# Tuning a nanobody against a cyanobacterial metal-binding protein

A leucine on one of the target's helices, met by two aromatic rings from the binder, was the landmark of this site. The target was a metal-binding protein from Cyanophyceae, or possibly one domain of it, and the binder was a 118-residue nanobody. Every structure and outcome here was computed, and none was measured in an experiment.

Target sequence: MSKHILFVCKSCNSVHSDGIDYEKAEGTVLLNQLLNLYQNWSHQDELDIHPIGCLWTCSRPCSVAFSGTNKATYLFTKVPAAAAAALLQFSQLYLASKDGNIPWKQFPEVLQSAEVAKIPSV

Starting nanobody: EVQLVESGGGLVQPGGSLTLSCAASGSTSSISRMAWYRQAPGKKRELVAGIFDDGFPYYADSVKGRFTISRDNAKNSVYLQMNSLRAEDTAVYYCAVRLLYSYSPDHWGQGTLVTVSS

Predicted structure:
Amino acid sequence: MSKHILFVCKSCNSVHSDGIDYEKAEGTVLLNQLLNLYQNWSHQDELDIHPIGCLWTCSRPCSVAFSGTNKATYLFTKVPAAAAAALLQFSQLYLASKDGNIPWKQFPEVLQSAEVAKIPSV
Amino acid sequence: EVQLVESGGGLVQPGGSLTLSCAASGSTSSISRMAWYRQAPGKKRELVAGIFDDGFPYYADSVKGRFTISRDNAKNSVYLQMNSLRAEDTAVYYCAVRLLYSYSPDHWGQGTLVTVSS
């Protein structure tokens, strides 16, 4: 059985106060929206969502990474906090892929506008 | 191997409170998530609440604002504070852990019965 994980940086875009409010960080907003959709998602036993720590970069929306056994890894940056549904759409493509190779034209539109690195499987 | 021991179930009146506990032992170094699920008779097992190893909690919509999950990493234990209990909360509650880097399925406790009845 293959292991699939969507990692979500929870701390992306921590903004603007001496007391950092992780509850309002774009990464935390994205993660909560993902987890809400995930509870009713038909593939939740096939792919895990897991938070990760992030460097305090102020440049953009969250980093997320898709990793799977014997599949290429995708690192997305500039992912907007509103992209939870698109990430689950990509998750279905990733699960269905043989080796993690997904044509860019098949990406959900919001992820076509994000930055992506594809890392071959080891 | 991970072993899970649940406790805290029982009979309680509507509006009452209970605290469930679950202690993990064995090979616990890769536990990424600890969670509570419940199963009422004739229904599917459903998520109640989960908490990741960094302390980030999440909840089913049906229990938000009434239940609080917490975790003690030093004791490898997870707790579910259940307030404002209702008859529909009656179920067997199961502790489950998910390992980050393992192909193993989730590890499950034996279950503890919570009955909410007047």

Numbering runs sequentially along each chain, with no antibody scheme. Target residues are labelled as such, and all others are the binder's.

In CDR2, Phe52 and Tyr58 met that leucine, target Leu35, while Asp54 and Phe56 engaged target Lys10. In CDR3, Arg98 paired with target Asp48, and Tyr103 lay against the target's N-terminus. Each step applied swaps to the best design so far, called the baseline.

## Step 1: D53Q + Y59L + Y103S

Variant D53Q + Y59L + Y103S had lower predicted affinity than the baseline. Tyr103 had rested on target Met1, Ser2 and Lys3, whereas Asp53 and Tyr59 made little or no contact. Losing the Tyr103 ring was a plausible cause, but the swaps came together and gave no reliable pose.

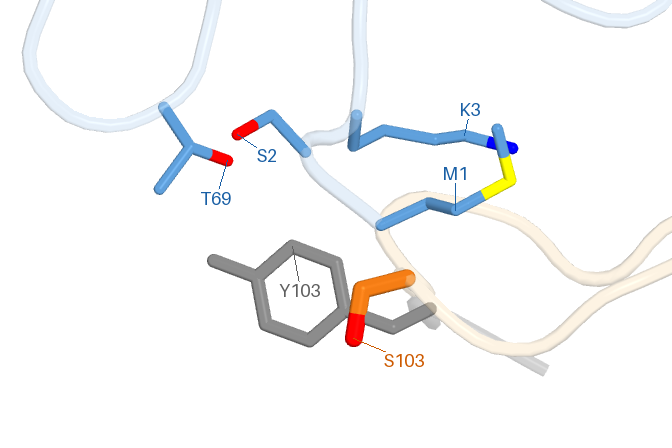
Y103S near target Met1, Ser2 and Lys3, with the old side chain gray, the new one orange and target residues blue. These views use one predicted model apiece and draw its polar contacts as dashes; some don't hold up in repeat predictions, and the text doesn't count them.

## Step 2: F56Y

F56Y was predicted to be affinity-reducing. Phe56 had packed against target Lys10, Thr28 and Leu31. Tyrosine kept the last two and added a hydrogen bond to target Asn32, but lost the lysine. The new bond may not have repaid the lost packing.

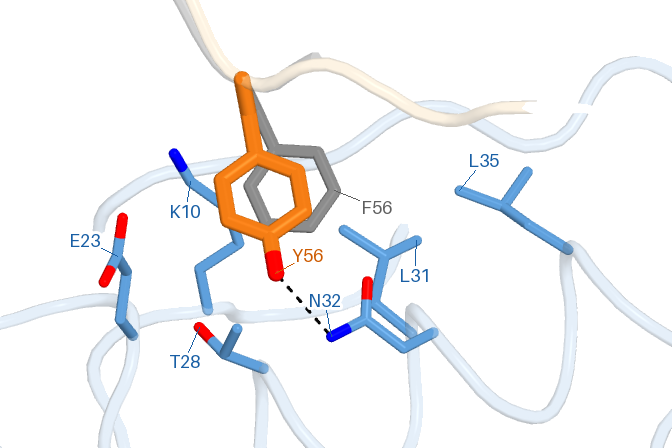
F56Y among target Lys10, Thr28, Leu31 and Asn32.

## Step 3: D53S + L99Y + L100R

The set D53S + L99Y + L100R underperformed the baseline by a wide margin in the predictions. The original residues had only grazed target Lys3 or His50, and the variant could not be placed confidently. Such faint contacts did not explain so large a drop.

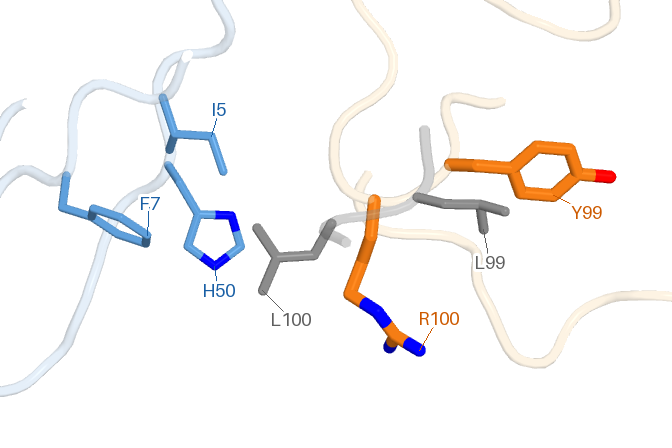
L99Y and L100R with target Ile5, Phe7 and His50.

## Step 4: F52I

With F52I, the binder was expected to bind far less avidly. Phe52 had spanned target Leu35 on the helix and target His50 and Pro51 on a strand. No dependable pose remained. Isoleucine is also hydrophobic, but it is smaller and branches next to the backbone, so shape probably mattered here.

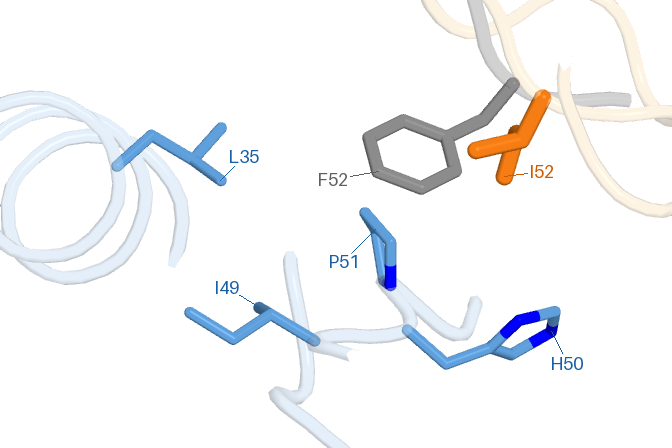
F52I beside target Leu35, Ile49, His50 and Pro51.

## Step 5: F52L + D54R + S102E

For F52L + D54R + S102E, predicted binding was about unchanged, and the baseline stayed. Leu52 nestled against target Leu35, Ile49 and Pro51, suggesting that leucine fitted where isoleucine had not. Arg54 traded a salt bridge with target Lys10 for packing against it, despite their like charges. Position 102 still only brushed target Lys3.

Elsewhere, Arg98 lost its salt bridge to target Asp48, which gained a hydrogen bond from Ser32. Phe56 and Tyr58 also picked up packing, so gains and losses may have cancelled.

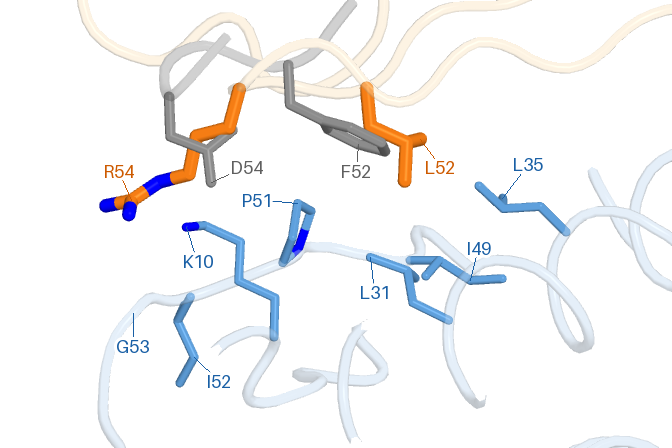
F52L and D54R with target Lys10, Leu35, Ile49 and Pro51.

## Step 6: D54E

Variant D54E had a modelled affinity similar to the baseline's and was not kept. The longer acid gave up the salt bridge with target Lys10 and leaned on target Pro51. Meanwhile, Arg33 paired with target Asp48, and Asp106 approached the like-charged target Asp45. The original bridge appeared replaceable when other contacts formed.

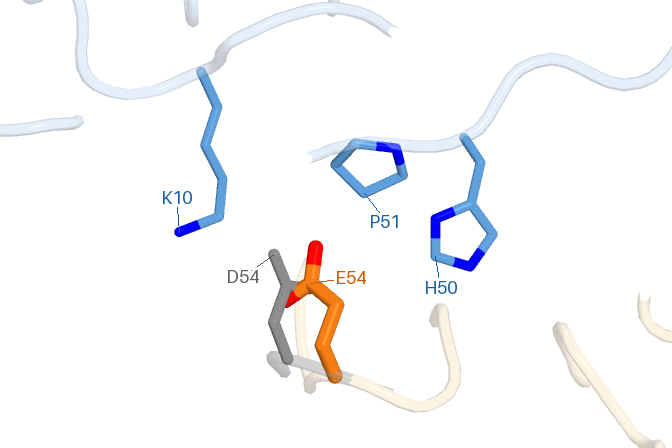
D54E near target Lys10, His50 and Pro51.

## Step 7: L99K + Y103D + S104E

L99K + Y103D + S104E was computed to be roughly affinity-neutral, leaving the baseline in place. Asp103 retained only target Met1 of the tyrosine's partners, and neither Lys99 nor Glu104 found a steady contact. Leu100 gained packing on target Asp48, while Arg98 lost its hydrogen bond to target Tyr38. In this combination, at least, the ring at 103 was dispensable.

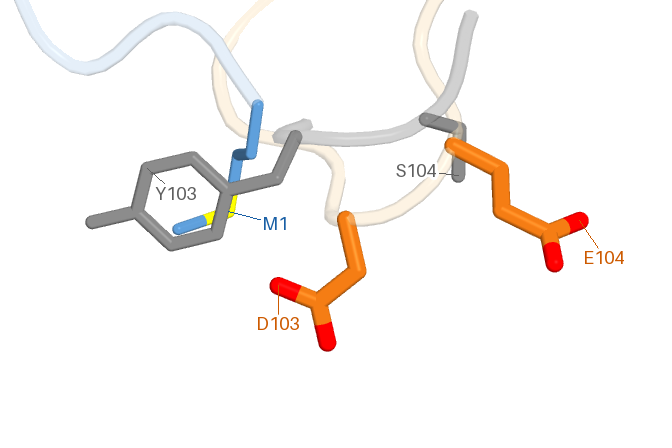
Y103D and S104E with target Met1, the old binder laid onto the new pose.

## Step 8: F52I + F56W + Y103L

The set F52I + F56W + Y103L fell far below the baseline in predicted binding. It replaced three rings that had packed against the target, and no trustworthy pose emerged. F52I had been very costly alone and may have sufficed, leaving the other swaps' effects unknown.

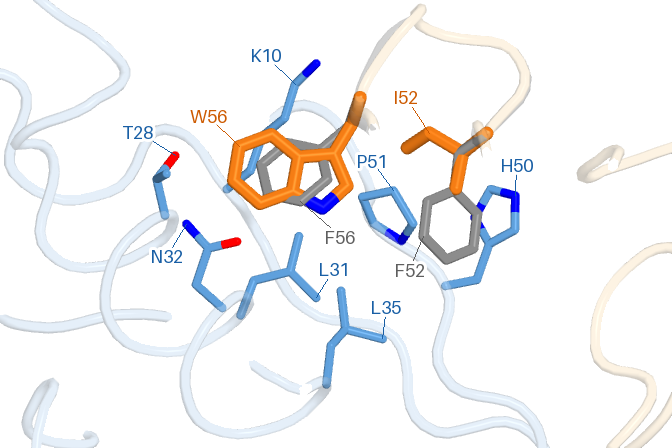
F52I and F56W near target Lys10, Leu31, Leu35 and Pro51, the variant laid onto the earlier pose.

## Step 9: Y58E

With Y58E, the binder was predicted to hold the target far less tightly. Tyr58 had covered target Leu35, and the variant had no convincing placement. Glutamate offers little nonpolar surface and is costly to pull out of water, which probably made it a poor neighbour for leucine.

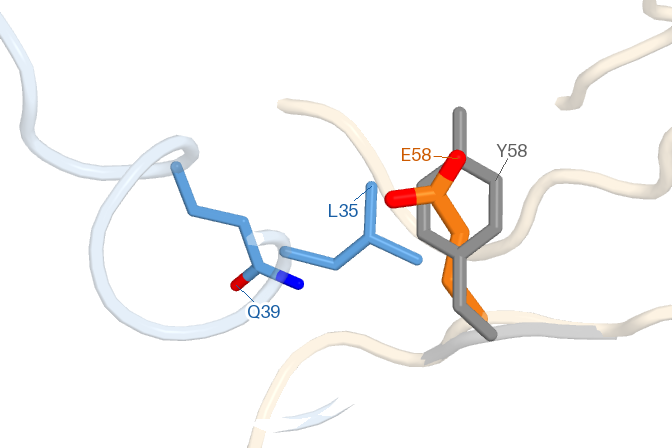
Y58E near target Leu35 and Gln39, the variant laid onto the earlier pose.

## Step 10: S29D + L100R + S104R

For S29D + L100R + S104R, computed binding weakened. Asp29 stayed out of contact, and Arg100 lost the leucine's light touch on target Lys3 and His50. Arg104 gained a salt bridge to target Asp45, Arg33 bonded to target Asp48 and the target Ile49 backbone, and Tyr103 reached the target His4 backbone. These gains did not explain the decline, a reminder that extra polar contacts need not improve a design.

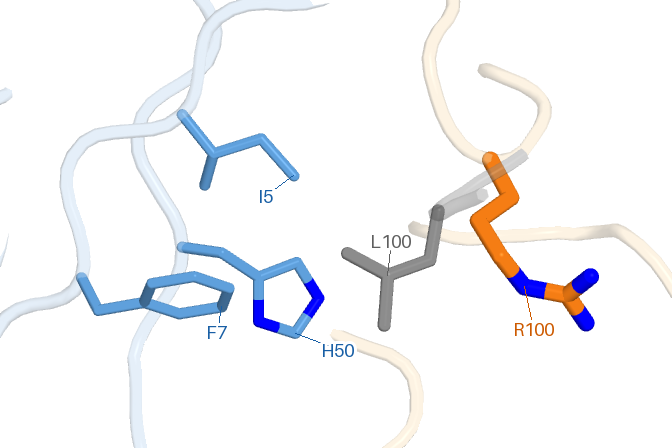
L100R beside target Ile5, Phe7 and His50.

## Step 11: F56L + S102Y + Y103H

Variant F56L + S102Y + Y103H had much lower predicted affinity. Its pose was too uncertain to read. Leucine may have covered target Lys10, Thr28 and Leu31 less well than Phe56 had, but the two swaps near the target's N-terminus could also have contributed.

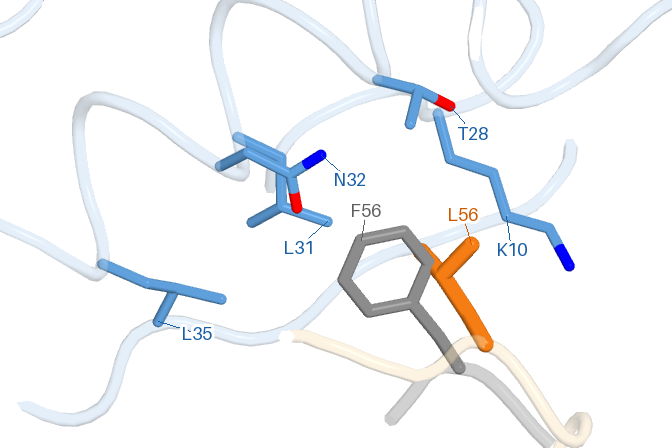
F56L among target Lys10, Thr28 and Leu31.

## Step 12: F52R + D53R + Y59H

F52R + D53R + Y59H was modelled as strongly affinity-reducing. No clear pose formed. Arginine replaced the ring that had sat on target Leu35 and Pro51, and a second positive charge arrived next door. Charge on that nonpolar patch was a likely problem, though no swap was isolated.

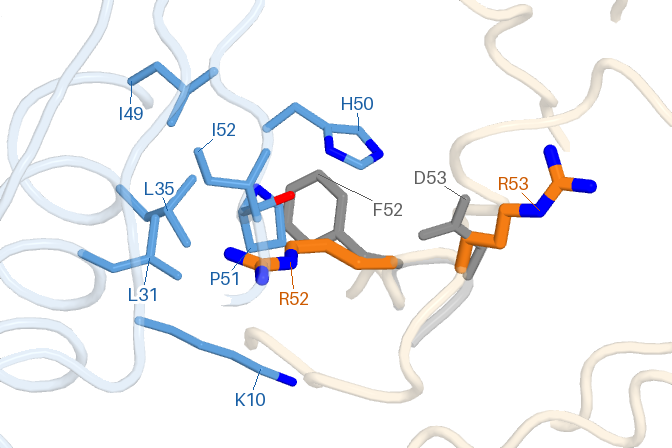
F52R and D53R near target Leu35, His50 and Pro51, the variant laid onto the earlier pose.

## Step 13: R98I

R98I underperformed the baseline in predicted binding. Arg98 had made a hydrogen bond to target Tyr38 and a salt bridge to target Asp48. An isoleucine side chain can make neither, which plausibly explained both the decline and the lack of a reliable pose.

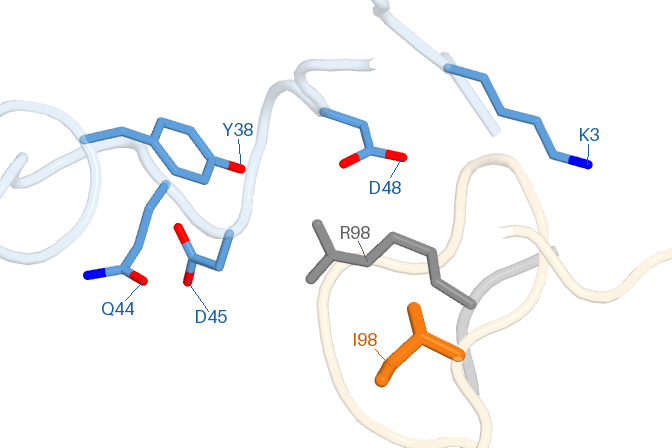
R98I with target Tyr38, Asp45 and Asp48.

## Step 14: R98K

With R98K, the binder was expected to bind less avidly. Lysine preserved the salt bridge to target Asp48 but lost the bond to target Tyr38, and new polar contacts from Ser32 and Arg33 did not make up the difference. Together with R98I, this suggested that arginine's broad, hydrogen-bonding tip mattered beyond its charge.

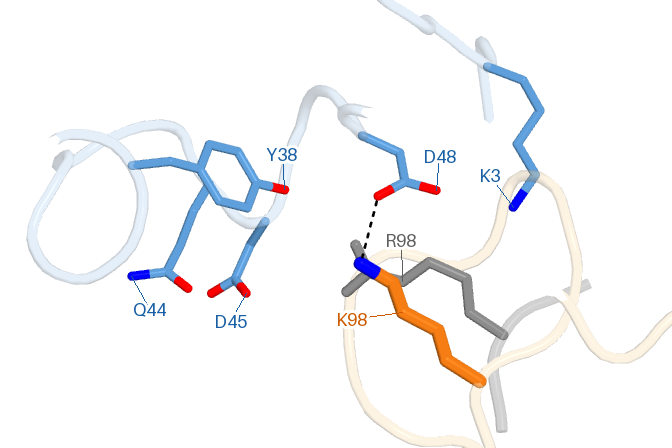
R98K with target Tyr38, Asp45 and Asp48.

## Step 15: S104P

For S104P, predicted binding improved, and the variant became the baseline. Ser104 had no steady partner, and proline only skimmed target Asp45, so direct contact explained little. Arg33 paired with target Asp48 and Asp106 neared target Asp45, but both shifts had occurred in step 6 without benefit.

Proline restricts the backbone and may have steadied CDR3 in a useful shape. Consistent with that, Arg98 now also reached target Asp45 and the backbone of target Gln44.

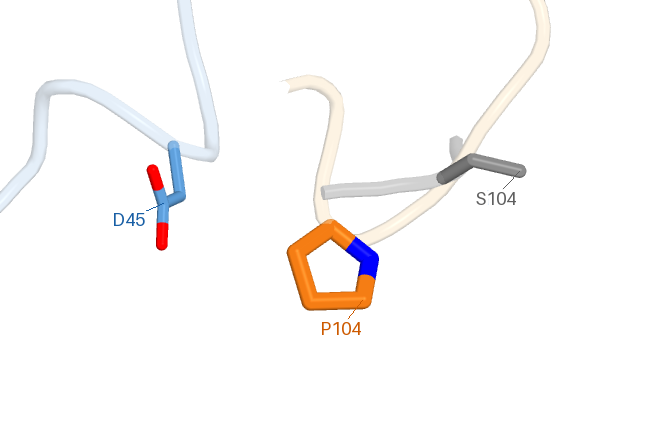
S104P near target Asp45, the old binder laid onto the new pose.

## Step 16: D54R + R98H + P105Y

Variant D54R + R98H + P105Y had far lower computed affinity than the new baseline. Asp54 had paired with target Lys10, Pro105 had rested on target Asp45, and Arg98 had held its enlarged polar network. With no credible pose to inspect, R98H was the leading suspect, since both single swaps at 98 had hurt and D54R had been tolerated in step 5.

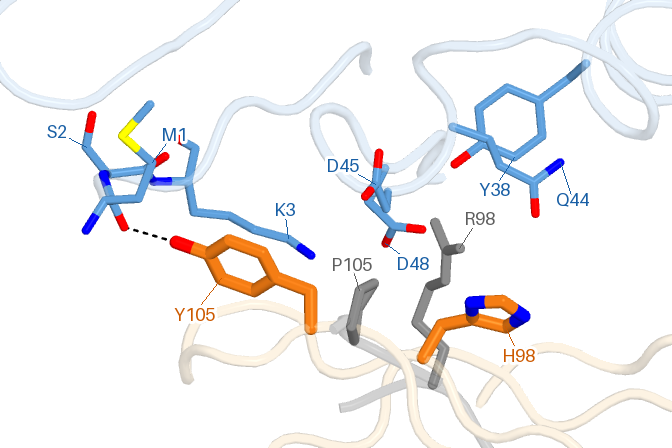
R98H and P105Y with target Tyr38, Gln44, Asp45 and Asp48.

## Step 17: S32T + D53N + Y58V

S32T + D53N + Y58V was predicted to be sharply affinity-reducing. In the baseline, Ser32 and Asp53 hydrogen-bonded to target Asp48 and His50 respectively, while Tyr58 lay on target Leu35. The variant's placement was uncertain. Valine may have been too short to replace the ring, though disturbed hydrogen bonds could also have mattered.

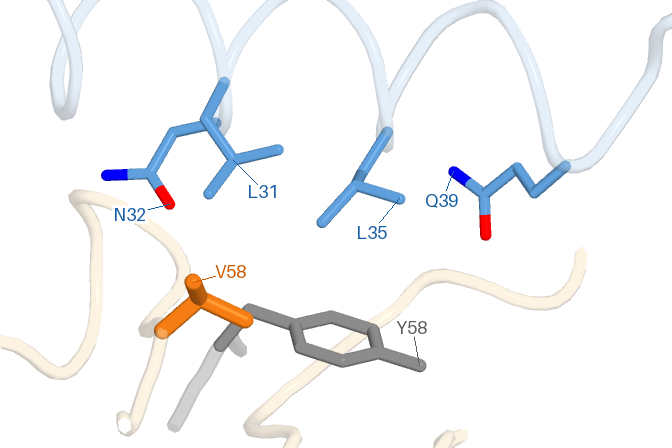
Y58V near target Leu31, Asn32, Leu35 and Gln39.

## Step 18: F56Y + L99I + P105G

The set F56Y + L99I + P105G outperformed the baseline in predicted binding and replaced it. Tyr56 hydrogen-bonded to target Asn32, this time keeping its packing on target Lys10, Thr28 and Leu31. Position 99, previously unengaged, gained a backbone hydrogen bond to target Lys3. Gly105 exchanged proline's packing on target Asp45 for a backbone-to-backbone hydrogen bond.

Leu100 also settled onto target Ile5 and His50, while Phe52 left that histidine and Arg33 lost its salt bridge. Glycine's flexibility may have let CDR3 fit more closely, but no swap could take sole credit. F56Y had hurt on its own, so the surrounding sequence seemed to matter.

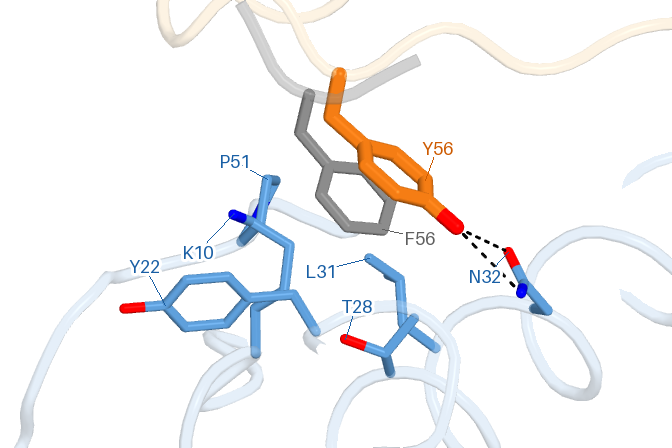
F56Y among target Lys10, Thr28, Leu31 and Asn32.

## Step 19: D54S

With D54S, the binder was expected to bind less tightly, and the swap was dropped. Serine lost the salt bridge and scarcely reached target Lys10. Glutamate and arginine had lost it too in an earlier background, but each found packing instead. Serine was perhaps too small to compensate.

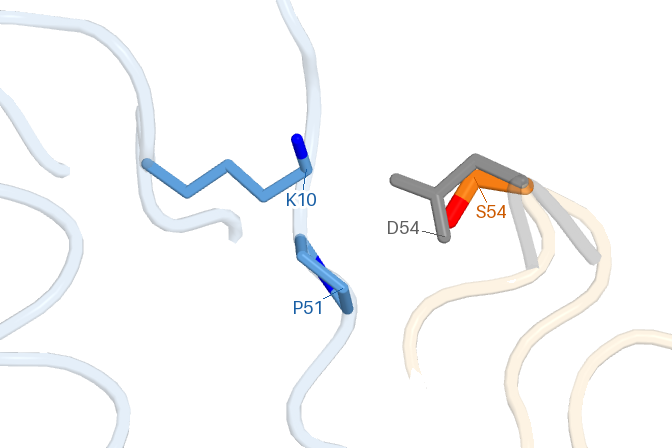
D54S near target Lys10 and Pro51.

## The final design

The best design came from step 18 and carried F56Y + L99I + S104P + P105G. Its predicted binding was far better than the starting nanobody's, with moderate confidence in the modelled interface.

Final nanobody: EVQLVESGGGLVQPGGSLTLSCAASGSTSSISRMAWYRQAPGKKRELVAGIFDDGYPYYADSVKGRFTISRDNAKNSVYLQMNSLRAEDTAVYYCAVRILYSYPGDHWGQGTLVTVSS

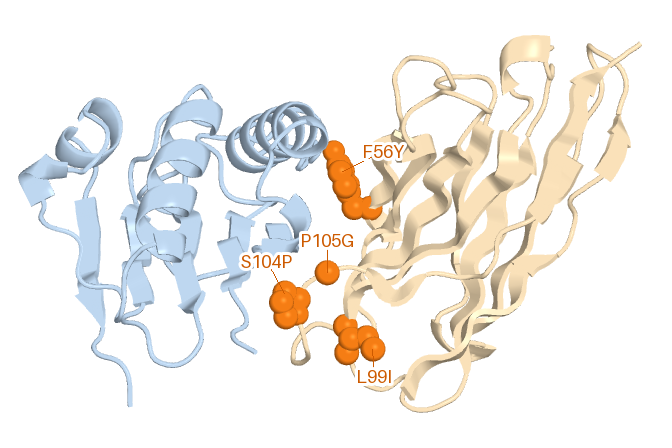
The final complex, with the target pale blue, the binder pale orange and the side chains that differ from the start as orange spheres.

## What this target wants from a binder

The predictions favored hydrophobic cover for target Leu35, supplied by Phe52 and Tyr58. Leucine was tolerated at 52 in one combination, whereas every variant with isoleucine or arginine there, or without the ring at 58, fared far worse. Position 56 did best with phenylalanine or tyrosine lying across target Lys10, Thr28 and Leu31, with tyrosine succeeding only alongside CDR3 changes. At 54, they favored a side chain that stayed engaged, such as aspartate paired with target Lys10.

In CDR3, the predictions favored arginine at 98, linking target Tyr38, Gln44, Asp45 and Asp48, and even lysine fell short. They also favored proline at 104 and, as part of a combination, Ile99 and Gly105 with their backbone hydrogen bonds. They argued against putting charge on the leucine patch, shrinking 54 to serine, or assuming that more salt bridges would make a better design.